# Substitutions in a minibinder against a cupin mannose-6-phosphate isomerase

The target was a cupin-superfamily mannose-6-phosphate isomerase from Eubacterium.

Target sequence: MIIQKADKKIEERQEMRGGVGNVIIEHVLPENEMCGAGRLYAKMIVPPGHSVGNHDHIHEREIYYILKGNAQGMDDGVSCTLSEGDVMITKDGGSHSIRNIDQGDLEVMALILFEADNE

Starting binder sequence: GIDLTKFSIAELEALIAKARAAKEKLLQQAMAADAKIDNIGLDPKAKNRKARIKALDAKLRVLQRMFFKVRRLFRRARRMLRKKRRQQRRQQHR

Predicted complex (target, then binder):
């Protein structure tokens, strides 16, 4: 299967998770191509000053990989500046947010993987 | 918490089954609340987004707290069951 850039599903979310402004979601995979391992593999495009509000993850983890720009990240109350190549991993039961602190668009790859029932 | 050392193998099996069902139901309820939050953001004409998201987040936090409590009990019960089954096998070989 080959998915060309122009055929990707694009969504726009306003005040995502209680954040500021809009966020553009470019889906890398349709959910059915995640094969039950997760529910999101997408690029988030976050305009200057926009954000994804603080929110929790239940029985899953989310990985943010910074493709471009600079962000203020929050992971379980720990604040950190994130730049190109940095990764923020919010684990099962954790909470996180991310805000674009740059003058251009922030681009983040987001991956949600489901947790297994471990000891 | 609950003292699982007092539970028989049969009682642990019953507890695990009940905890699994409750855990899965709570997760489905949490996923439904989460999806409603996403749909508020997807609707360009939605009003009062912040207040509506805040209310759903409060519900989600309650569901999350309940889910983790039940999942912790489920995992503890499974570990204790394995322990008691090992003990039973050793007693049978005496």
């Amino acid at each position: 299967m080959i998915i060309q850039k122009a055929d990707k599903k694009i969504e726009e979310r306003q005040e995502m998770r209680g954040g500021v402004g809009n966020v553009i979601i470019e889906h890398v995979l349709p959910e059915n191509e995640m094969c039950g391992a997760g529910r999101l593999y997408a690029k988030m495009i976050v305009p200057p000053g926009h954000s994804v509000g603080n929110h929790d993850h239940i029985h899953e983890r989310e990985i943010y990989y910074i493709l471009k720009g600079n962000a203020q990240g929050m992971d379980d109350g720990v604040s950190c500046t994130l730049s190109e190549g940095d990764v923020m991993i919010t684990k099962d039961g954790g909470s996180h947010s991310i805000r674009n602190i740059d003058q251009g668009d922030l681009e983040v790859m987001a991956l949600i993987l489901f947790e297994a029932d471990n000891e | 918490g609950i003292d699982l050392t007092k539970f028989s193998i049969a009682e642990l099996e019953a507890l695990i089954a009940k905890a699994r069902a409750a855990k899965e139901k709570l997760l489905q309820q949490a996923m439904a609340a989460d999806a409603k939050i996403d749909n508020i953001g997807l609707d360009p004409k939605a009003k009062n987004r912040k207040a509506r998201i805040k209310a759903l987040d409060a519900k989600l936090r309650v569901l999350q707290r309940m889910f983790f409590k039940v999942r912790r009990l489920f995992r503890r019960a499974r570990r204790m069951l394995r322990k008691k089954r090992r003990q039973q096998r050793r007693q049978q070989h005496r």

All structures and outcomes below were computed predictions, untested by experiment.

## 1. Arg49Lys + Phe68Leu

In the Arg49Lys + Phe68Leu variant, predicted recognition of the target was far poorer than in the parent, here the starting design. On the parent's second helix, Arg49 formed a salt bridge with target Glu15, and Phe68 lay against target Ile58, Asp92 and Gly93. The variant could not be placed reliably, leaving its contacts unknown.

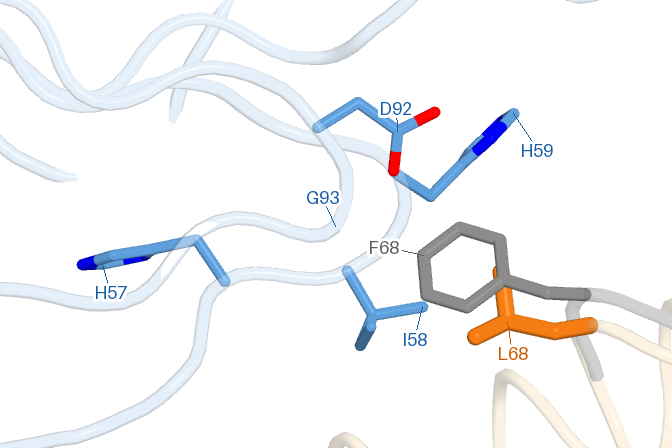
Phe68Leu near target Ile58, Asp92 and Gly93, with the old side chain gray, the new one orange and target residues blue. Each close-up shows one of several predicted models, with close polar atoms joined by dashes; some don't hold up in repeat predictions, and the text doesn't count them.

## 2. Arg49Pro + Phe68Pro

Modelled binding after Arg49Pro + Phe68Pro was far weaker. No dependable arrangement emerged. Proline cannot donate a backbone hydrogen bond, so these substitutions may have distorted the binder's second helix as well as removing contacting side chains.

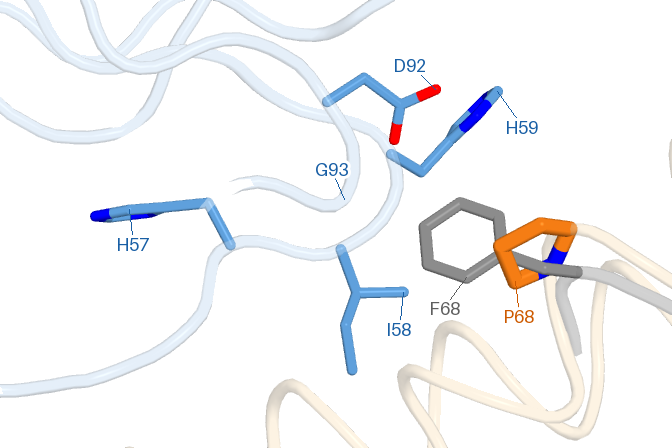
Phe68Pro, overlaid on the parent's pose, near target Ile58, Asp92 and Gly93.

## 3. Arg49Lys + Phe67Tyr + Phe68Arg

Relative to the parent, Arg49Lys + Phe67Tyr + Phe68Arg greatly reduced predicted binding. Both binder phenylalanines had rested on target Ile58, a hydrophobic surface that more polar replacements might suit less well. The variant's placement was uncertain, however, and no single substitution could be blamed.

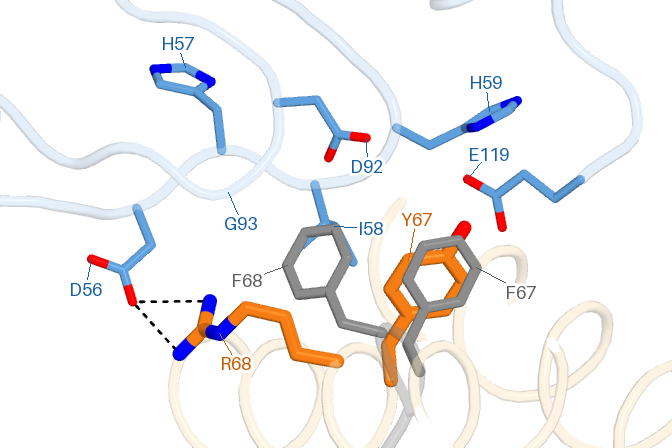
Phe68Arg and Phe67Tyr near target Ile58, His59 and Asp92.

## 4. Gly41Ser + Asp57Leu + Phe68Gln

Gly41Ser + Asp57Leu + Phe68Gln was flagged in the predictions as probably tighter than the parent. On the binder's first helix, Ser41 kept glycine's backbone hydrogen bond to target Gln14, added another to that residue's backbone and touched target Arg13. On the second, Leu57 exchanged a salt bridge with target Arg17 for packing against Arg17 and His55, while Gln68 traded aromatic packing for a hydrogen bond to target Asp92.

These gains apparently outweighed the losses, including binder Arg49's salt bridge, although their shares could not be separated. The variant became the parent.

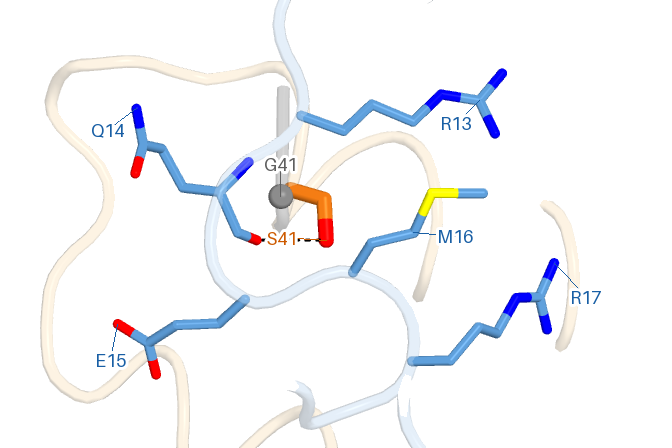
Gly41Ser beside target Arg13 and Gln14.

## 5. Met31Arg + Phe74Met

Met31Arg + Phe74Met seemed to help computed binding. Neither original residue had contacted the target consistently. From the first helix, Arg31 formed a salt bridge with target Glu60, hydrogen-bonded to the backbone of target Ile58 and met target Phe114, despite the like charge of target Arg39 nearby. Met74, on the second helix, only grazed target Glu119.

Binder Arg49 regained its salt bridge and Gln68 lost its hydrogen bond. The contacts suggested a role for Arg31, but it was never tested alone. Both substitutions were carried forward.

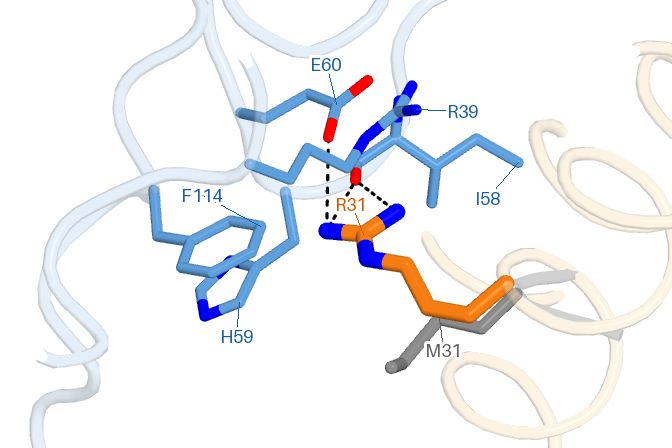
Met31Arg among target Arg39, Ile58, Glu60 and Phe114.

## 6. Arg78His

In the Arg78His variant, predicted recognition was intact. Late in the second helix, histidine packed against target Glu119, which arginine had only brushed, and binder Gln68 recovered its hydrogen bond to target Asp92. Contact with the target's last residue may be worth little, since chain ends are often mobile. The parent was retained.

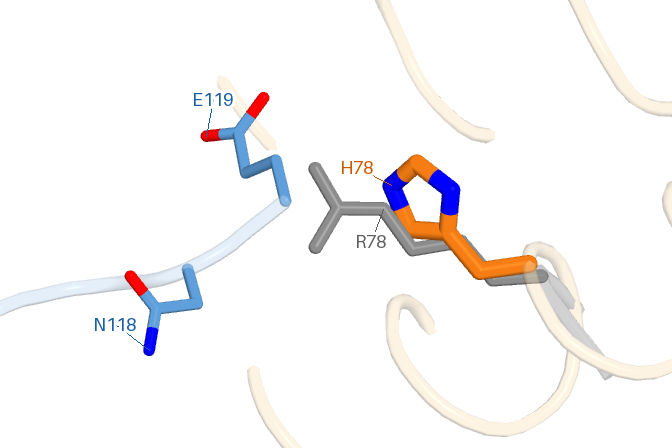
Arg78His beside target Asn118 and Glu119.

## 7. Arg20Leu

Expected binding after Arg20Leu was about the same. The first helix lost a salt bridge to target Glu119, again suggesting that this terminal residue contributed little. The substitution was not kept.

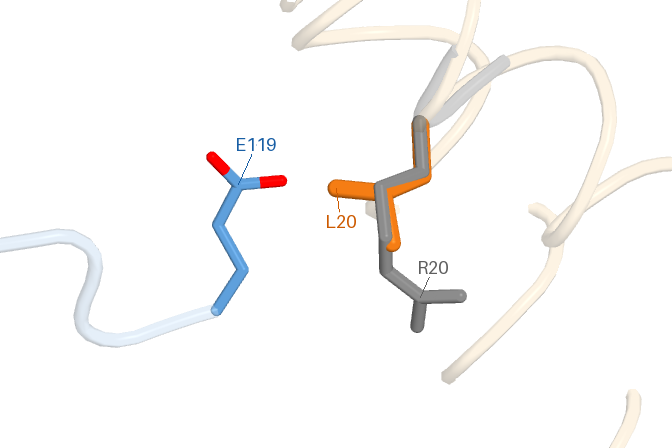
Arg20Leu near target Glu119.

## 8. Lys23Glu + Leu42Ile + Arg49Glu

The effect of Lys23Glu + Leu42Ile + Arg49Glu was to reduce modelled binding. On the first helix, Glu23 lost lysine's salt bridges to target Asp117 and Glu119, and Ile42 only skimmed the target strand where leucine had packed on Glu11 and Arg13. Binder Glu49 left target Gln14 and Glu15, although neighbouring Lys50 picked up a salt bridge to Glu15. Both charge reversals put acids where the target was already acidic, a plausible but unisolated cause.

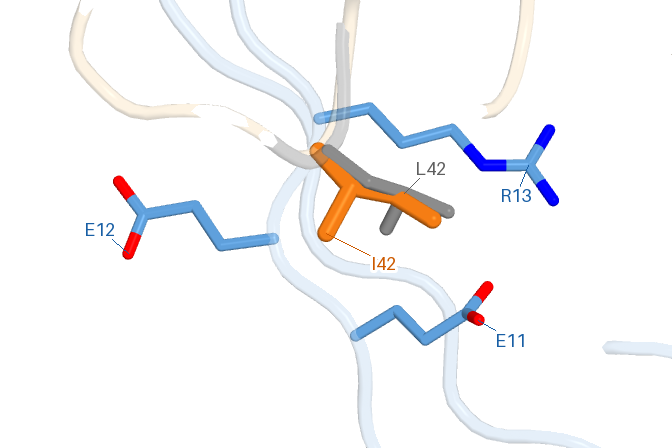
Leu42Ile beside target Glu11, Glu12 and Arg13.

## 9. Leu42Arg + Arg71Ile

Leu42Arg + Arg71Ile was probably indistinguishable from the parent in predicted affinity. Binder Arg42 paired with target Glu11 but approached the positive target Arg13, while Ile71, on the second helix, gave up a salt bridge to target Asp92. Gains and losses may have cancelled, or each may have been small. Neither substitution was adopted.

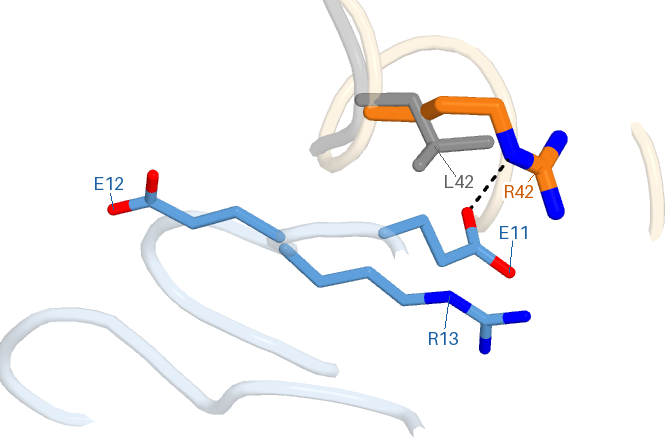
Leu42Arg beside target Glu11, Glu12 and Arg13.

## 10. Asp34Gln + Ile37Asp + Leu42Arg

Asp34Gln + Ile37Asp + Leu42Arg, all on the first helix, seemed not to matter for computed binding. Gln34 replaced salt bridges to target Arg17 and Arg39 with a hydrogen bond to target Glu60. Binder Asp37 paired with Arg17, on which isoleucine had packed, perhaps compensating for the lost acid. Binder Arg42 again met both target Glu11 and Arg13. The parent stayed unchanged.

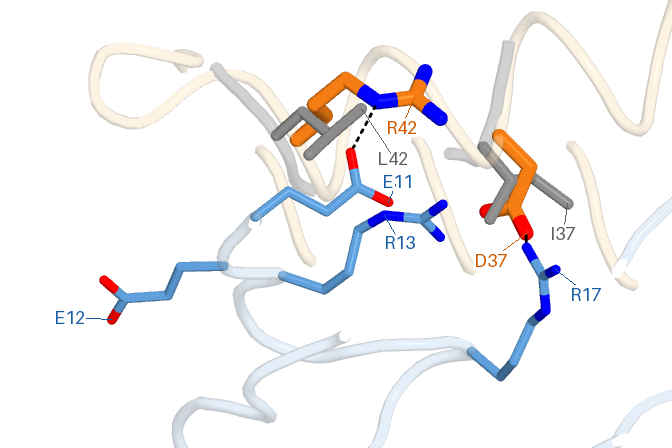
Leu42Arg and Ile37Asp near target Glu11, Arg13 and Arg17.

## 11. Gln64Asn

In the Gln64Asn variant, predicted recognition was better. Shorter by one methylene, this second-helix amide kept its packing against target Ile58 and Gly93 and its hydrogen bond to the Gly93 backbone. It also gained packing and a hydrogen bond with target Asp56.

Nearby, binder Leu27 reached target Ile58, and binder Gln68 engaged target Asp92 and Gly93, suggesting that the shorter side chain allowed a closer fit. Here the improvement belonged to one substitution, and the variant became the parent.

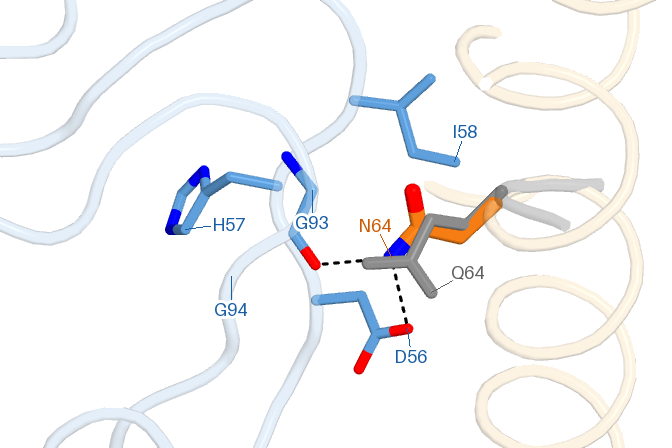
Gln64Asn among target Asp56, Ile58 and Gly93.

## 12. Ser41Lys + Leu42Lys + Lys50Gly

Computed binding after Ser41Lys + Leu42Lys + Lys50Gly was far weaker. Binder Lys41 lost the hydrogen bonds to target Gln14 and lay against target Met16, near the like charge of Arg17. Binder Lys42 scarcely reached target Glu11. Lys50 had made little contact, but glycine may have loosened the binder's second helix, where Arg49 and Ile53 lost packing. The individual costs remained unresolved.

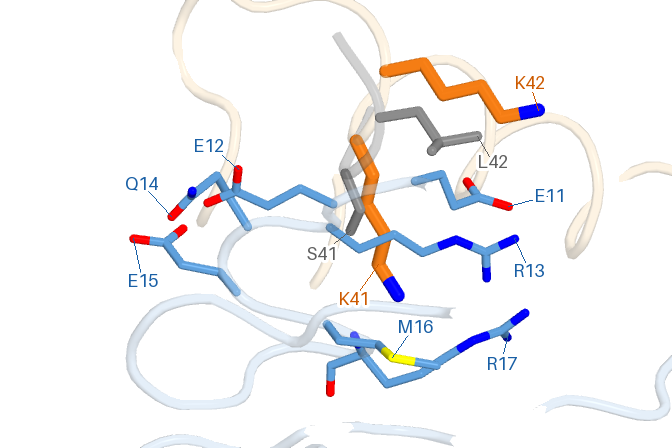
Ser41Lys and Leu42Lys along the target segment from Glu11 to Arg17.

## 13. Ser41Tyr + Leu42Glu + Asn64Asp

Compared with the parent, Ser41Tyr + Leu42Glu + Asn64Asp sharply reduced predicted binding. Without a trustworthy pose, explanations were conjectural. Binder Tyr41 may have crowded target Gln14, and binder Glu42 may have repelled target Glu11. Binder Asp64 replaced a hydrogen-bond donor with a negative charge at a position that had faced target Asp56.

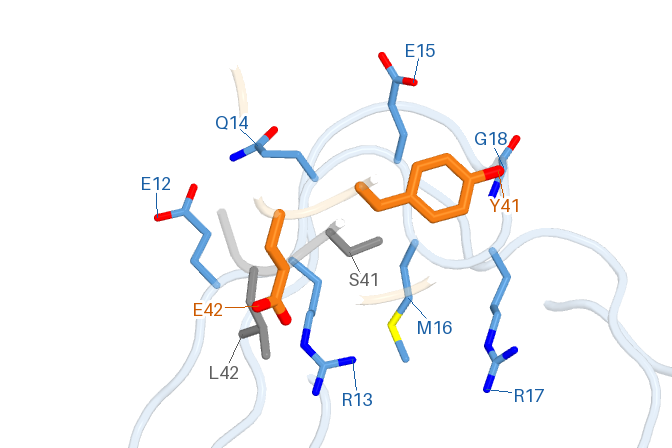
Ser41Tyr and Leu42Glu near target Arg13, Gln14 and Arg17.

## 14. Arg49Lys

Arg49Lys was modelled as probably no different in affinity from the parent. Lysine made only glancing contact with target Gln14 and Glu15, so arginine's salt bridge appeared dispensable here. This cast suspicion on the accompanying substitutions in variants 1 and 3, although those had a different parent. Arginine was retained.

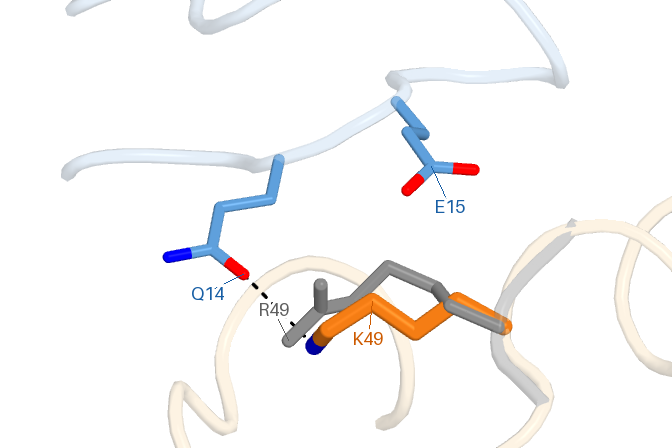
Arg49Lys beside target Gln14 and Glu15.

## 15. Ile53Leu

Ile53Leu appeared to make little difference to predicted binding. On the second helix, leucine kept contact with target Glu15 but lost target Arg17, while binder Arg31 gained packing on target Phe114. Either aliphatic shape seemed acceptable, and isoleucine stayed.

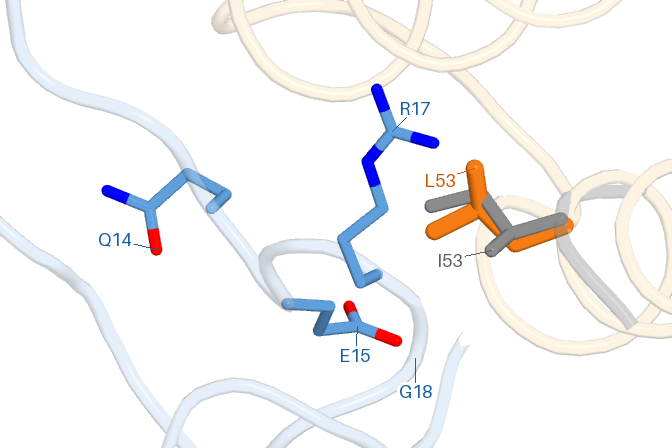
Ile53Leu near target Glu15 and Arg17.

## 16. Lys36Glu

In the Lys36Glu variant, modelled recognition was preserved. Neither side chain at this first-helix position made lasting contact with the target, which probably explained why charge reversal was tolerated. It was not carried forward.

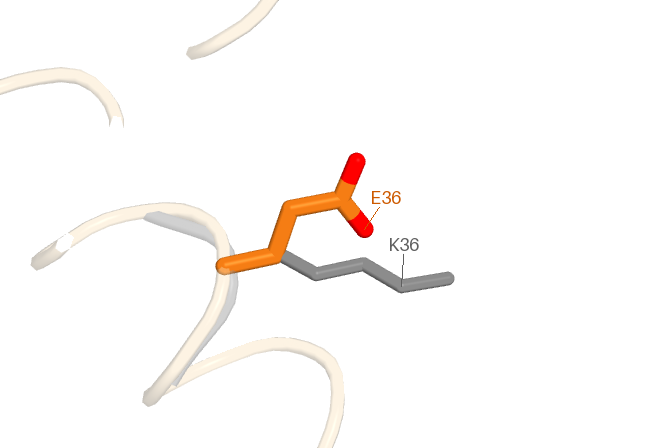
Lys36Glu, with no target residue close enough to be drawn.

## 17. Ala17Glu + Ser41Lys + Gln68Arg

Ala17Glu + Ser41Lys + Gln68Arg lowered expected binding relative to the parent. Binder position 17, on the first helix, had no steady contact before or after. Lys41 lost serine's hold on target Arg13 and Gln14, and adjacent binder Leu42 lost its packing. Arg68 gave up the hydrogen bond to target Asp92. Disruption around binder position 41 echoed variant 12, but again came with other changes.

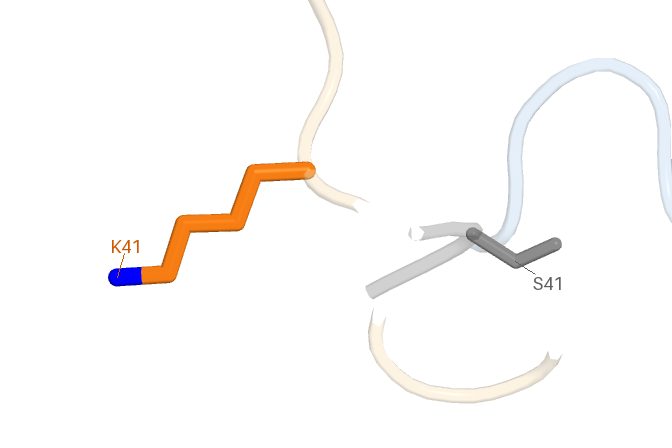
Ser41Lys, with the parent overlaid on the variant's pose and no target residue close enough to be drawn.

## What the predictions favored

The best design was variant 11, carrying Met31Arg + Gly41Ser + Asp57Leu + Gln64Asn + Phe68Gln + Phe74Met. It was predicted to bind far better than the starting design, with a confidently modelled interface.

Final binder sequence: GIDLTKFSIAELEALIAKARAAKEKLLQQARAADAKIDNISLDPKAKNRKARIKALLAKLRVLNRMFQKVRRLMRRARRMLRKKRRQQRRQQHR

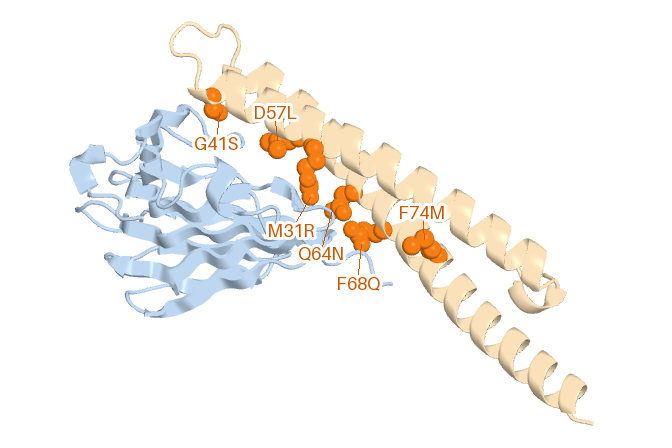
The whole complex, with the target pale blue, the binder pale orange and side chains differing from the start as orange spheres.

On the binder's first helix, the predictions favored a small residue at 41, serine in the best design, hydrogen-bonded to the backbone of target Gln14. Acids at 34 and 38 met target Arg13, Arg17 and Arg39, although a variant moving one acid to 37 did about as well. Arg31 complemented target Glu60.

On the second helix, they favored aliphatic residues at 53 and 57 near target Arg17, and neutral amides at 64 and 68 facing target Asp56, Asp92 and Gly93. Asn64 had the clearest individual support. Binder Leu27 and Phe67 supplied hydrophobic cover for target Ile58 and His59, whereas altering contacts with target Glu119 alone made little difference.

The predictions argued against bulky residues at binder position 41, acids at 23, 49 or 64 facing target carboxylates, arginine at 68, and proline or glycine within the second helix. Each of these cautions rested on variants with several substitutions, so none was established alone.